The target was an ABM domain-containing protein from Mycoplasmatota, possibly a single domain of it: MYVTTRVLKMEKGHKDSFITRFNQPFVLQSFDGFVKREVLIDERNKSYDLYRISVYFESRQAYINWEGSETHKAMHQNPNGHKKEMPGLIEASRETFHELVTLYKNE

The starting binder was a nanobody, numbered sequentially along its chain: QVQLQESGGGLVQAGGSLRLSCAASGSIERINAMGWYRQAPGKQRELVAHSLIGGATVYADSVKGRFTISRDNAKNTVYLQMNSLKPEDTAVYYCNAIIKDTSGKSGEYWGQGTQVTVSS

A model of the two together, with the target as the first chain:
Amino acid sequence: MYVTTRVLKMEKGHKDSFITRFNQPFVLQSFDGFVKREVLIDERNKSYDLYRISVYFESRQAYINWEGSETHKAMHQNPNGHKKEMPGLIEASRETFHELVTLYKNE
Amino acid sequence: QVQLQESGGGLVQAGGSLRLSCAASGSIERINAMGWYRQAPGKQRELVAHSLIGGATVYADSVKGRFTISRDNAKNTVYLQMNSLKPEDTAVYYCNAIIKDTSGKSGEYWGQGTQVTVSS
Repeated sequence: MYVTTRVLKMEKGHKDSFITRFNQPFVLQSFDGFVKREVLIDERNKSYDLYRISVYFESRQAYINWEGSETHKAMHQNPNGHKKEMPGLIEASRETFHELVTLYKNE
Repeated sequence: QVQLQESGGGLVQAGGSLRLSCAASGSIERINAMGWYRQAPGKQRELVAHSLIGGATVYADSVKGRFTISRDNAKNTVYLQMNSLKPEDTAVYYCNAIIKDTSGKSGEYWGQGTQVTVSS
């Protein structure tokens, strides 16, 4: 499994908007090789919240097909041709991993 | 080879209605999703409505309650019923589909677009 993660450092107070936004159906779900999207939050810091938004693909090729799509490009542009700013965003980064091992609950 | 063909665009007065159609043809194994994007002059292409795998639908906030997407899977066709049209709906409307072809290749396809013009 191929996993791409955006790590977002956000001002406090955006948790409910993330829940609402990331519970919506979206077009990526219809691309072959999409497995799941997972959003994790760490609220322990007093000044910000840290989010990990991970998208799981069956293969690296499935990820490349999505990333290169016109649909994906349209989602990252604003009406003036610049990337849309996310309100409250302090810092963003990306991580990419292959799944090595998964241990499931036996019961 | 997969092709998408839009129809149904045109000129209409504000408050009016139009129905867009898009038919997919060619070497199709399955259609995962079909939908509509639009682009007004000087703006980026934006999602209008999409009929996704599993039956879920997505609408842009600006069209919710006025536009309805539907599919006829037997005809490989998606429709967009556009009611209560406003001048700001003026754009080229593009059909978009996510299709697995008979060679096993899966990907995104676009139509050539159909003009919708809403006069005040």

Every structure and binding outcome here is a prediction from a modelled interface, and none was measured.

The A33->G, V58->I variant looked like a better binder than the starting design in the model. In CDR2, V58 had rested on target P25, and the longer isoleucine reached F26 as well, while framework L47 settled against target V27. Position 33 in CDR1 only grazed target S30, before and after. Fuller cover of a hydrophobic patch was a plausible explanation, though the two edits could not be separated. Both were kept in the running best.

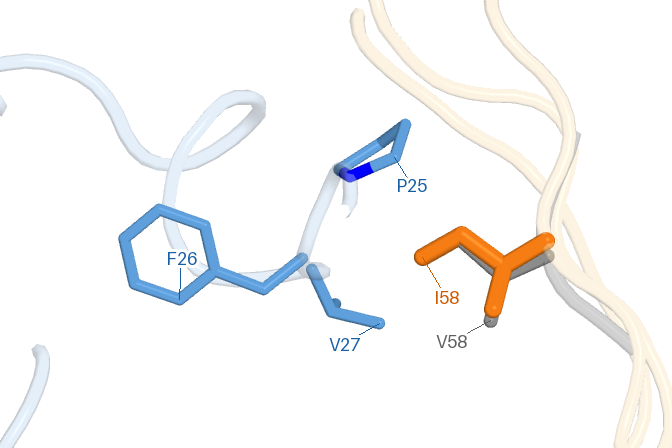
V58->I beside target P25, F26 and V27, with the old side chain in gray, the new one in orange and the target's residues in blue. Throughout, dashed lines are the polar contacts of just the one model drawn; the text counts only contacts that most of the models share.

Carrying G33->K and S106->R, the binder was predicted to be much weaker than the running best, and the model could not place it reliably. S106 in CDR3 had hydrogen-bonded to target D32, and G33 had lain near target S30. Arginine might seem a natural partner for an aspartate, but both edits put long side chains where very small ones had been, so crowding was one possibility.

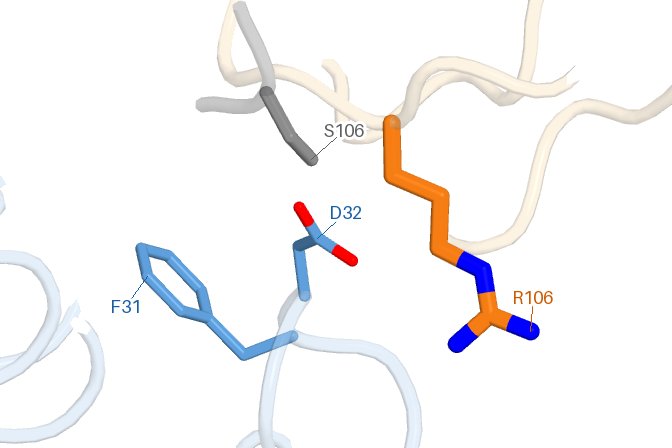
S106->R with target F31 and D32.

My read on N32->Q with I58->L was a probable loss in predicted affinity. In CDR1, the binder's N32 had hydrogen-bonded to both target D32 and the backbone of target S30. Glutamine kept those bonds but no longer packed against S30, and the salt bridge from binder R30 to target D32 disappeared. Leucine, branching farther out than isoleucine, held target P25 but lost F26. New contacts between framework Q44 and target N78 apparently did not compensate.

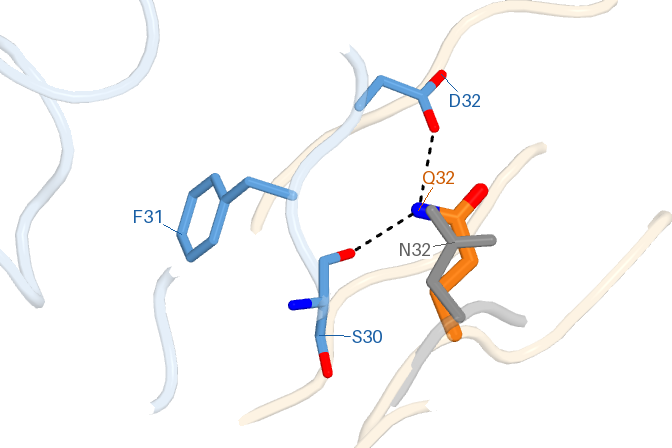
N32->Q with target S30, F31 and D32.

With I58->V and K100->R introduced, the computed affinity held about steady. Valine gave up target F26, while arginine turned a glancing CDR3 contact with target D32 into a salt bridge. Binder E108 also lost some packing. A gain may have offset a loss, or neither edit mattered much. The running best kept I58 and K100.

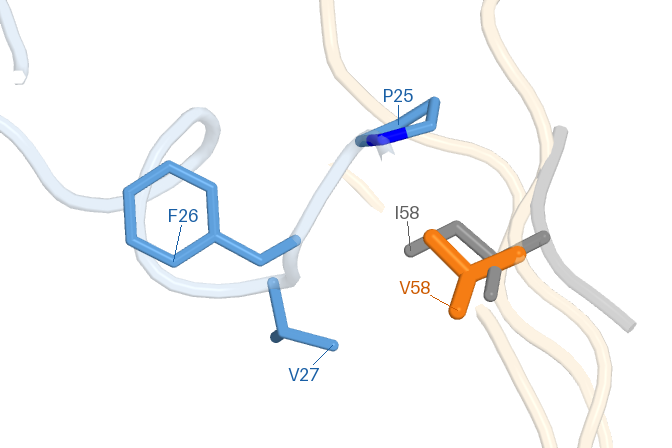
I58->V with target P25, F26 and V27.

When A56->W and I98->M went into the binder, predicted affinity fell sharply, and no dependable complex emerged. A56 in CDR2 had sat against target P25, and I98 in CDR3 against target S30 and F31. Tryptophan may have been too big for the alanine's place, or flexible methionine a poor substitute for a compact branched side chain, but there were no new contacts to judge by.

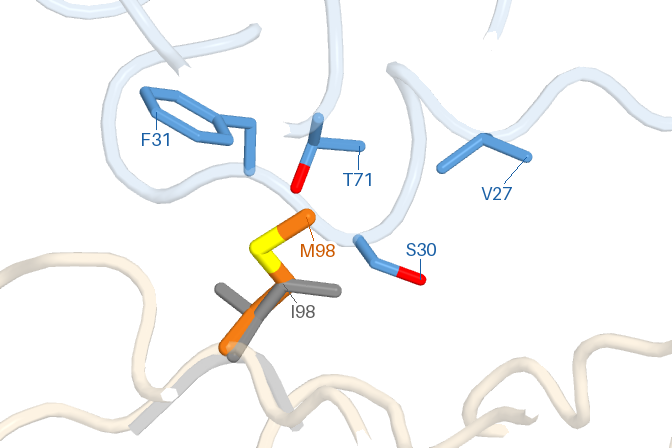
I98->M with target V27, S30, F31 and T71.

In the presence of S106->T and E108->A, modelled binding appeared greatly diminished. Threonine preserved the serine's contacts with target D32. In CDR3, however, E108 had hydrogen-bonded to the backbone of target E70 and T71 and to the T71 side chain, an arrangement well suited to a carboxylate at the start of a helix. Alanine lost all of this and most of the packing, which made it the likelier culprit, despite a new bond from binder N96 to T71.

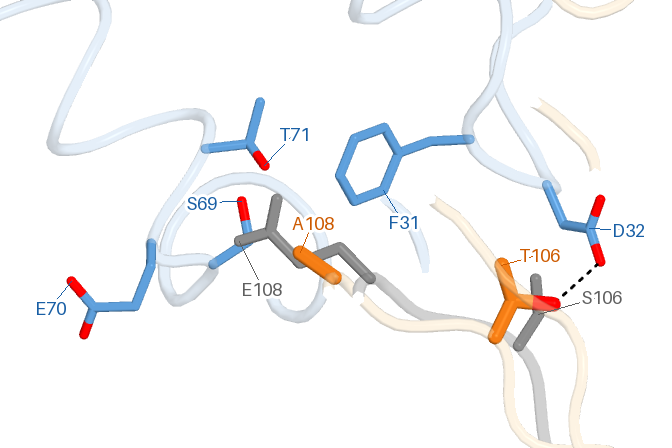
E108->A and S106->T with target F31, D32, S69, E70 and T71.

The I53->A, S106->N variant came out as a worse predicted binder than the running best. Asparagine still hydrogen-bonded to target D32. In CDR2, I53 had packed on target S30 and bonded to it through its own backbone, whereas alanine made no lasting contact. Neighbouring L52 also moved from target P25, F26 and V27 to Q29. I suspected the lost hold on S30, though asparagine could have contributed.

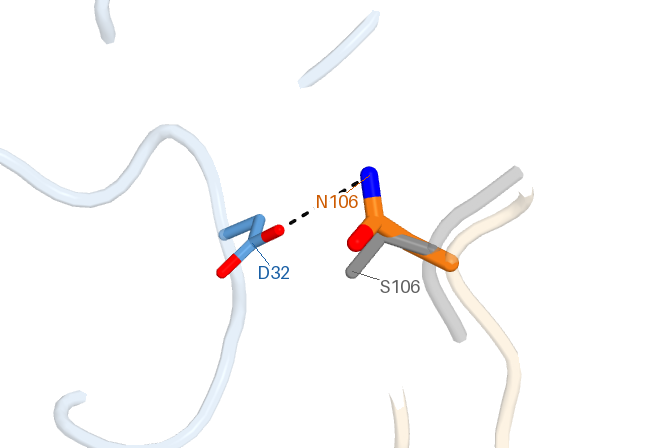
S106->N with target D32.

Carrying N32->W and T57->K, the binder was expected to be far weaker than the running best, and its placement was uncertain. T57 in CDR2 had only brushed target P25, so it had little direct contact to lose. Binder N32 had linked target S30 and D32 with a small amide, a job that a bulky indole seemed unlikely to reproduce.

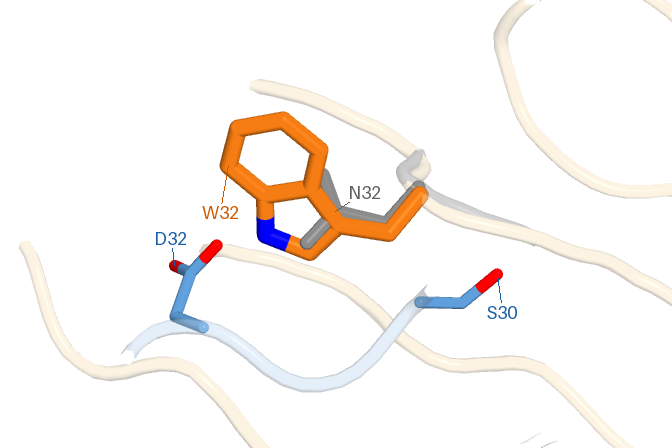
N32->W with target S30 and D32, the variant laid onto the earlier design's pose.

For I58->L with S106->G, I read the prediction as a loss in affinity. Leucine again touched target P25 without reaching F26, and binder L47 came away from target V27. Glycine, having no hydroxyl, gave up the hydrogen bond to target D32. Both a hydrophobic and a polar contact had thinned, and either could have been responsible.

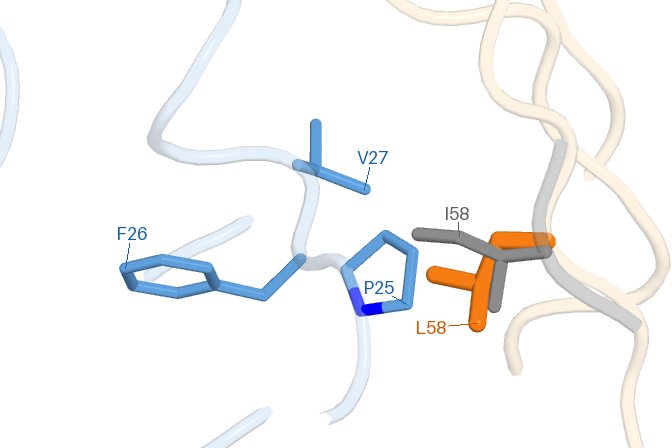
I58->L with target P25, F26 and V27.

With N32->R and I98->T introduced, the computed affinity dropped steeply. Arginine kept the contacts with target S30 but, despite its charge, made no bond to target D32, and the salt bridge from binder R30 went too. The smaller, more polar threonine stayed on target S30 but lost F31. Binder H50 and L52 found new contacts around target Q29 and S30, which evidently did not make up the difference.

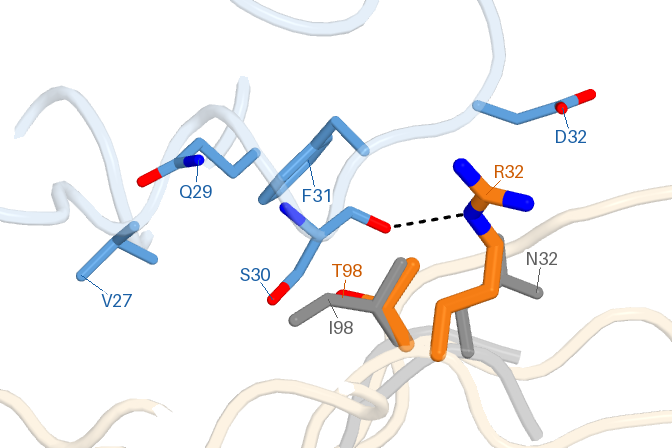
N32->R and I98->T with target V27, Q29, S30, F31 and D32.

Putting R30->K and E108->N into the binder lowered predicted affinity drastically and left no trustworthy binding mode. Binder R30 in CDR1 had formed a salt bridge with target D32, and lysine kept the charge but lacked the forked guanidinium. Asparagine removed the negative charge that had faced the backbone of target E70 and T71. Mild as they looked, both edits disturbed polar anchors.

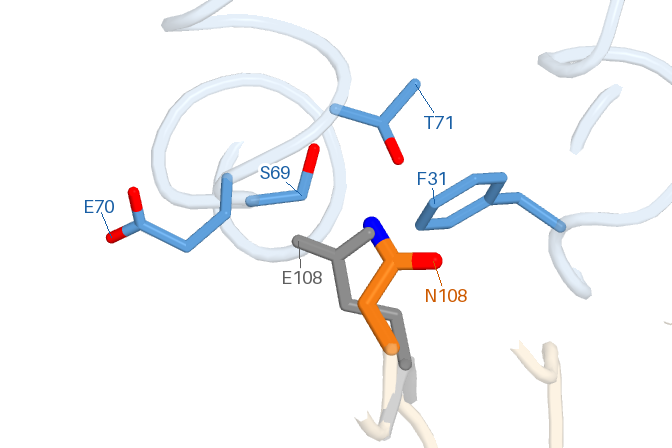
E108->N with target F31, S69, E70 and T71, the variant laid onto the earlier design's pose.

In the presence of N32->D and S106->L, binding appeared much reduced in the model, which could not settle on a complex. Both original side chains had hydrogen-bonded to target D32. Aspartate would bring a like charge up to that carboxylate, and leucine had no donor to offer it, so I inferred that the pair had spoiled the site from two sides.

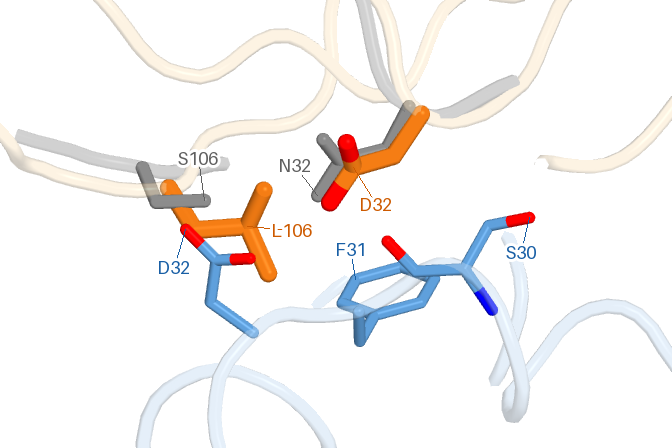
S106->L and N32->D with target S30, F31 and D32, the variant laid onto the earlier design's pose.

The N32->K, S106->G variant looked like a far worse binder than the running best in the prediction. Lysine stayed against target S30 but did not bond to target D32, glycine scarcely reached it, and binder R30 lost its salt bridge. That stripped the aspartate of all three polar partners. S106->G had cost less alongside I58->L, which suggested that lysine was a substantial part of the problem.

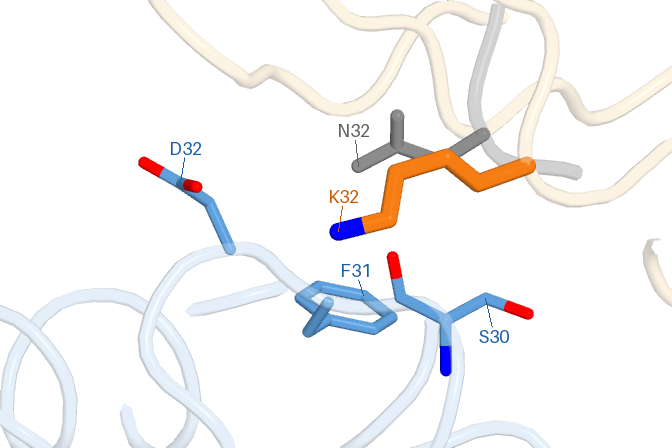
N32->K with target S30, F31 and D32.

Carrying T57->V and N96->M, the binder was predicted to be stronger than the running best. Valine only skimmed target P25, as threonine had. At the base of CDR3, N96 had been in light contact with target T71, and methionine lightly touched V27 too. Binder H50 gained a hydrogen bond to target S30, while L52 traded target P25, F26 and V27 for Q29. These contacts did not clearly explain the gain, though less polar side chains may have suited the edges of the hydrophobic patch. Both edits were carried forward.

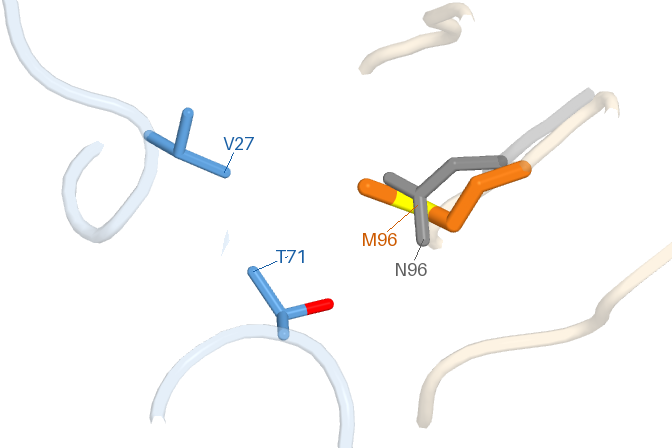
N96->M with target V27 and T71.

My read on I58->Y with E108->K was a large loss in predicted affinity, with no credible docking to inspect. I58 had by then been covering target P25, F26 and V27, where tyrosine may have been too large. Lysine reversed the charge at binder position 108 and could not accept the hydrogen bonds that glutamate had taken from target E70 and T71.

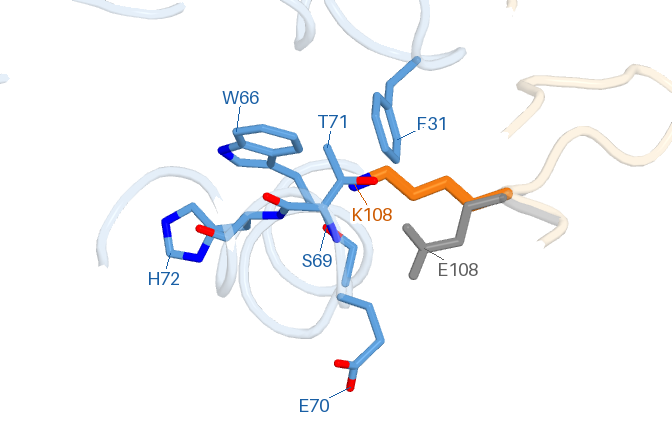
E108->K with target F31, W66, S69, E70, T71 and H72, the variant laid onto the earlier design's pose.

With L52->I and E108->D introduced, the computed affinity rose. Isoleucine lay against target Q29 just as leucine had. Aspartate kept all the hydrogen bonds to target E70 and T71, and packed on F31 and S69 rather than S69 and E70. In the framework, W110 gained contact with target T71, and Q44 bonded to the backbone of target N78. The shorter carboxylate may have let the surfaces sit closer, although its effect was not isolated. Both edits joined the running best.

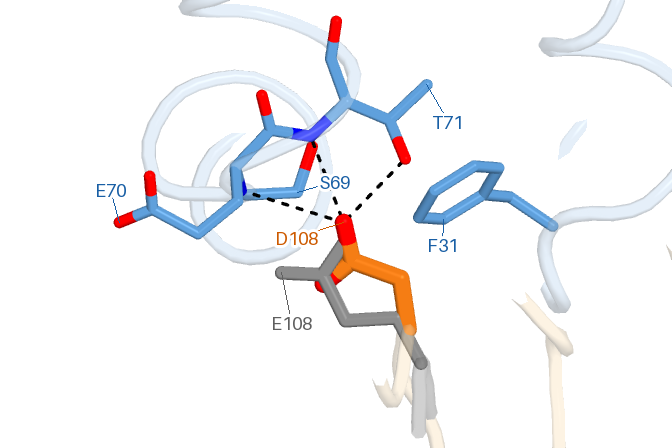
E108->D with target F31, S69, E70 and T71.

When V57->W and S106->H went in, predicted affinity fell. Tryptophan made no more of target P25 than valine had, for all its extra bulk. Histidine still leaned on target D32 but lost the serine's hydrogen bond, the clearest sign of what the design had given up. Neither edit was kept.

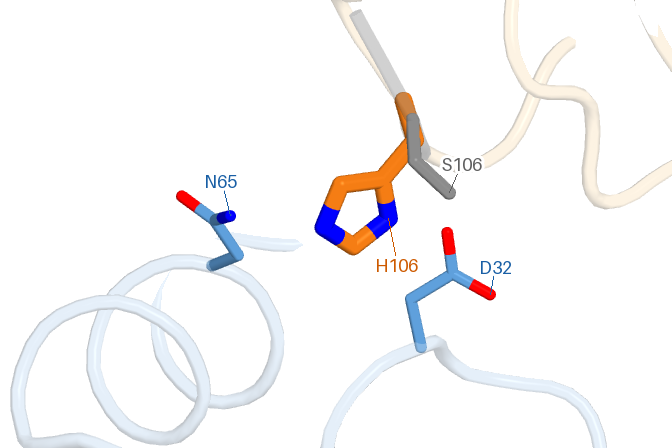
S106->H with target D32 and N65.

The best design overall carried A33->G, L52->I, T57->V, V58->I, N96->M and E108->D. It was predicted to bind far better than the start, with moderate confidence in the modelled interface: QVQLQESGGGLVQAGGSLRLSCAASGSIERINGMGWYRQAPGKQRELVAHSIIGGAVIYADSVKGRFTISRDNAKNTVYLQMNSLKPEDTAVYYCMAIIKDTSGKSGDYWGQGTQVTVSS

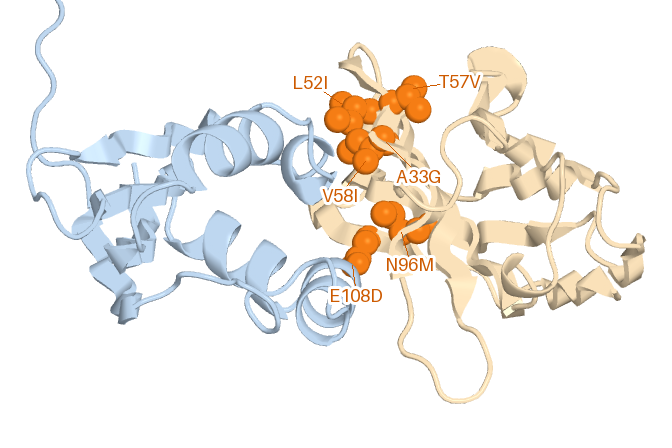
The whole final complex, with the target in pale blue, the binder in pale orange and the side chains that differed from the start as orange spheres.

Taken together, the predictions favored a binder that satisfied two polar sites and covered one hydrophobic patch, although the edits always came in pairs and single-position preferences remained inferences. Around target S30 and D32, they favored arginine at binder position 30, asparagine at 32 and serine at 106. Every design that replaced one of these fared worse, and an added positive charge at 32 or 106 was no shortcut to the aspartate. At target E70 and T71, they favored a carboxylate at binder position 108, with aspartate in the best design and alanine, asparagine and lysine found only in much poorer ones.

Over target P25, F26 and V27, the predictions favored compact nonpolar side chains: isoleucine at binder position 58, with valine tolerated alongside K100->R, supported by L47 and a small A56. Binder I98 against target S30 and F31 was worth keeping, as was I53, while H50, Q44 and W110 supplied further contacts. Modest nonpolar edits at binder positions 52, 57 and 96 accompanied predicted gains. The things to avoid were large aromatics at 32 and 56 to 58, long charged side chains at 32, 33 and 106, and any edit that cost target D32 or T71 its hydrogen-bonding partners.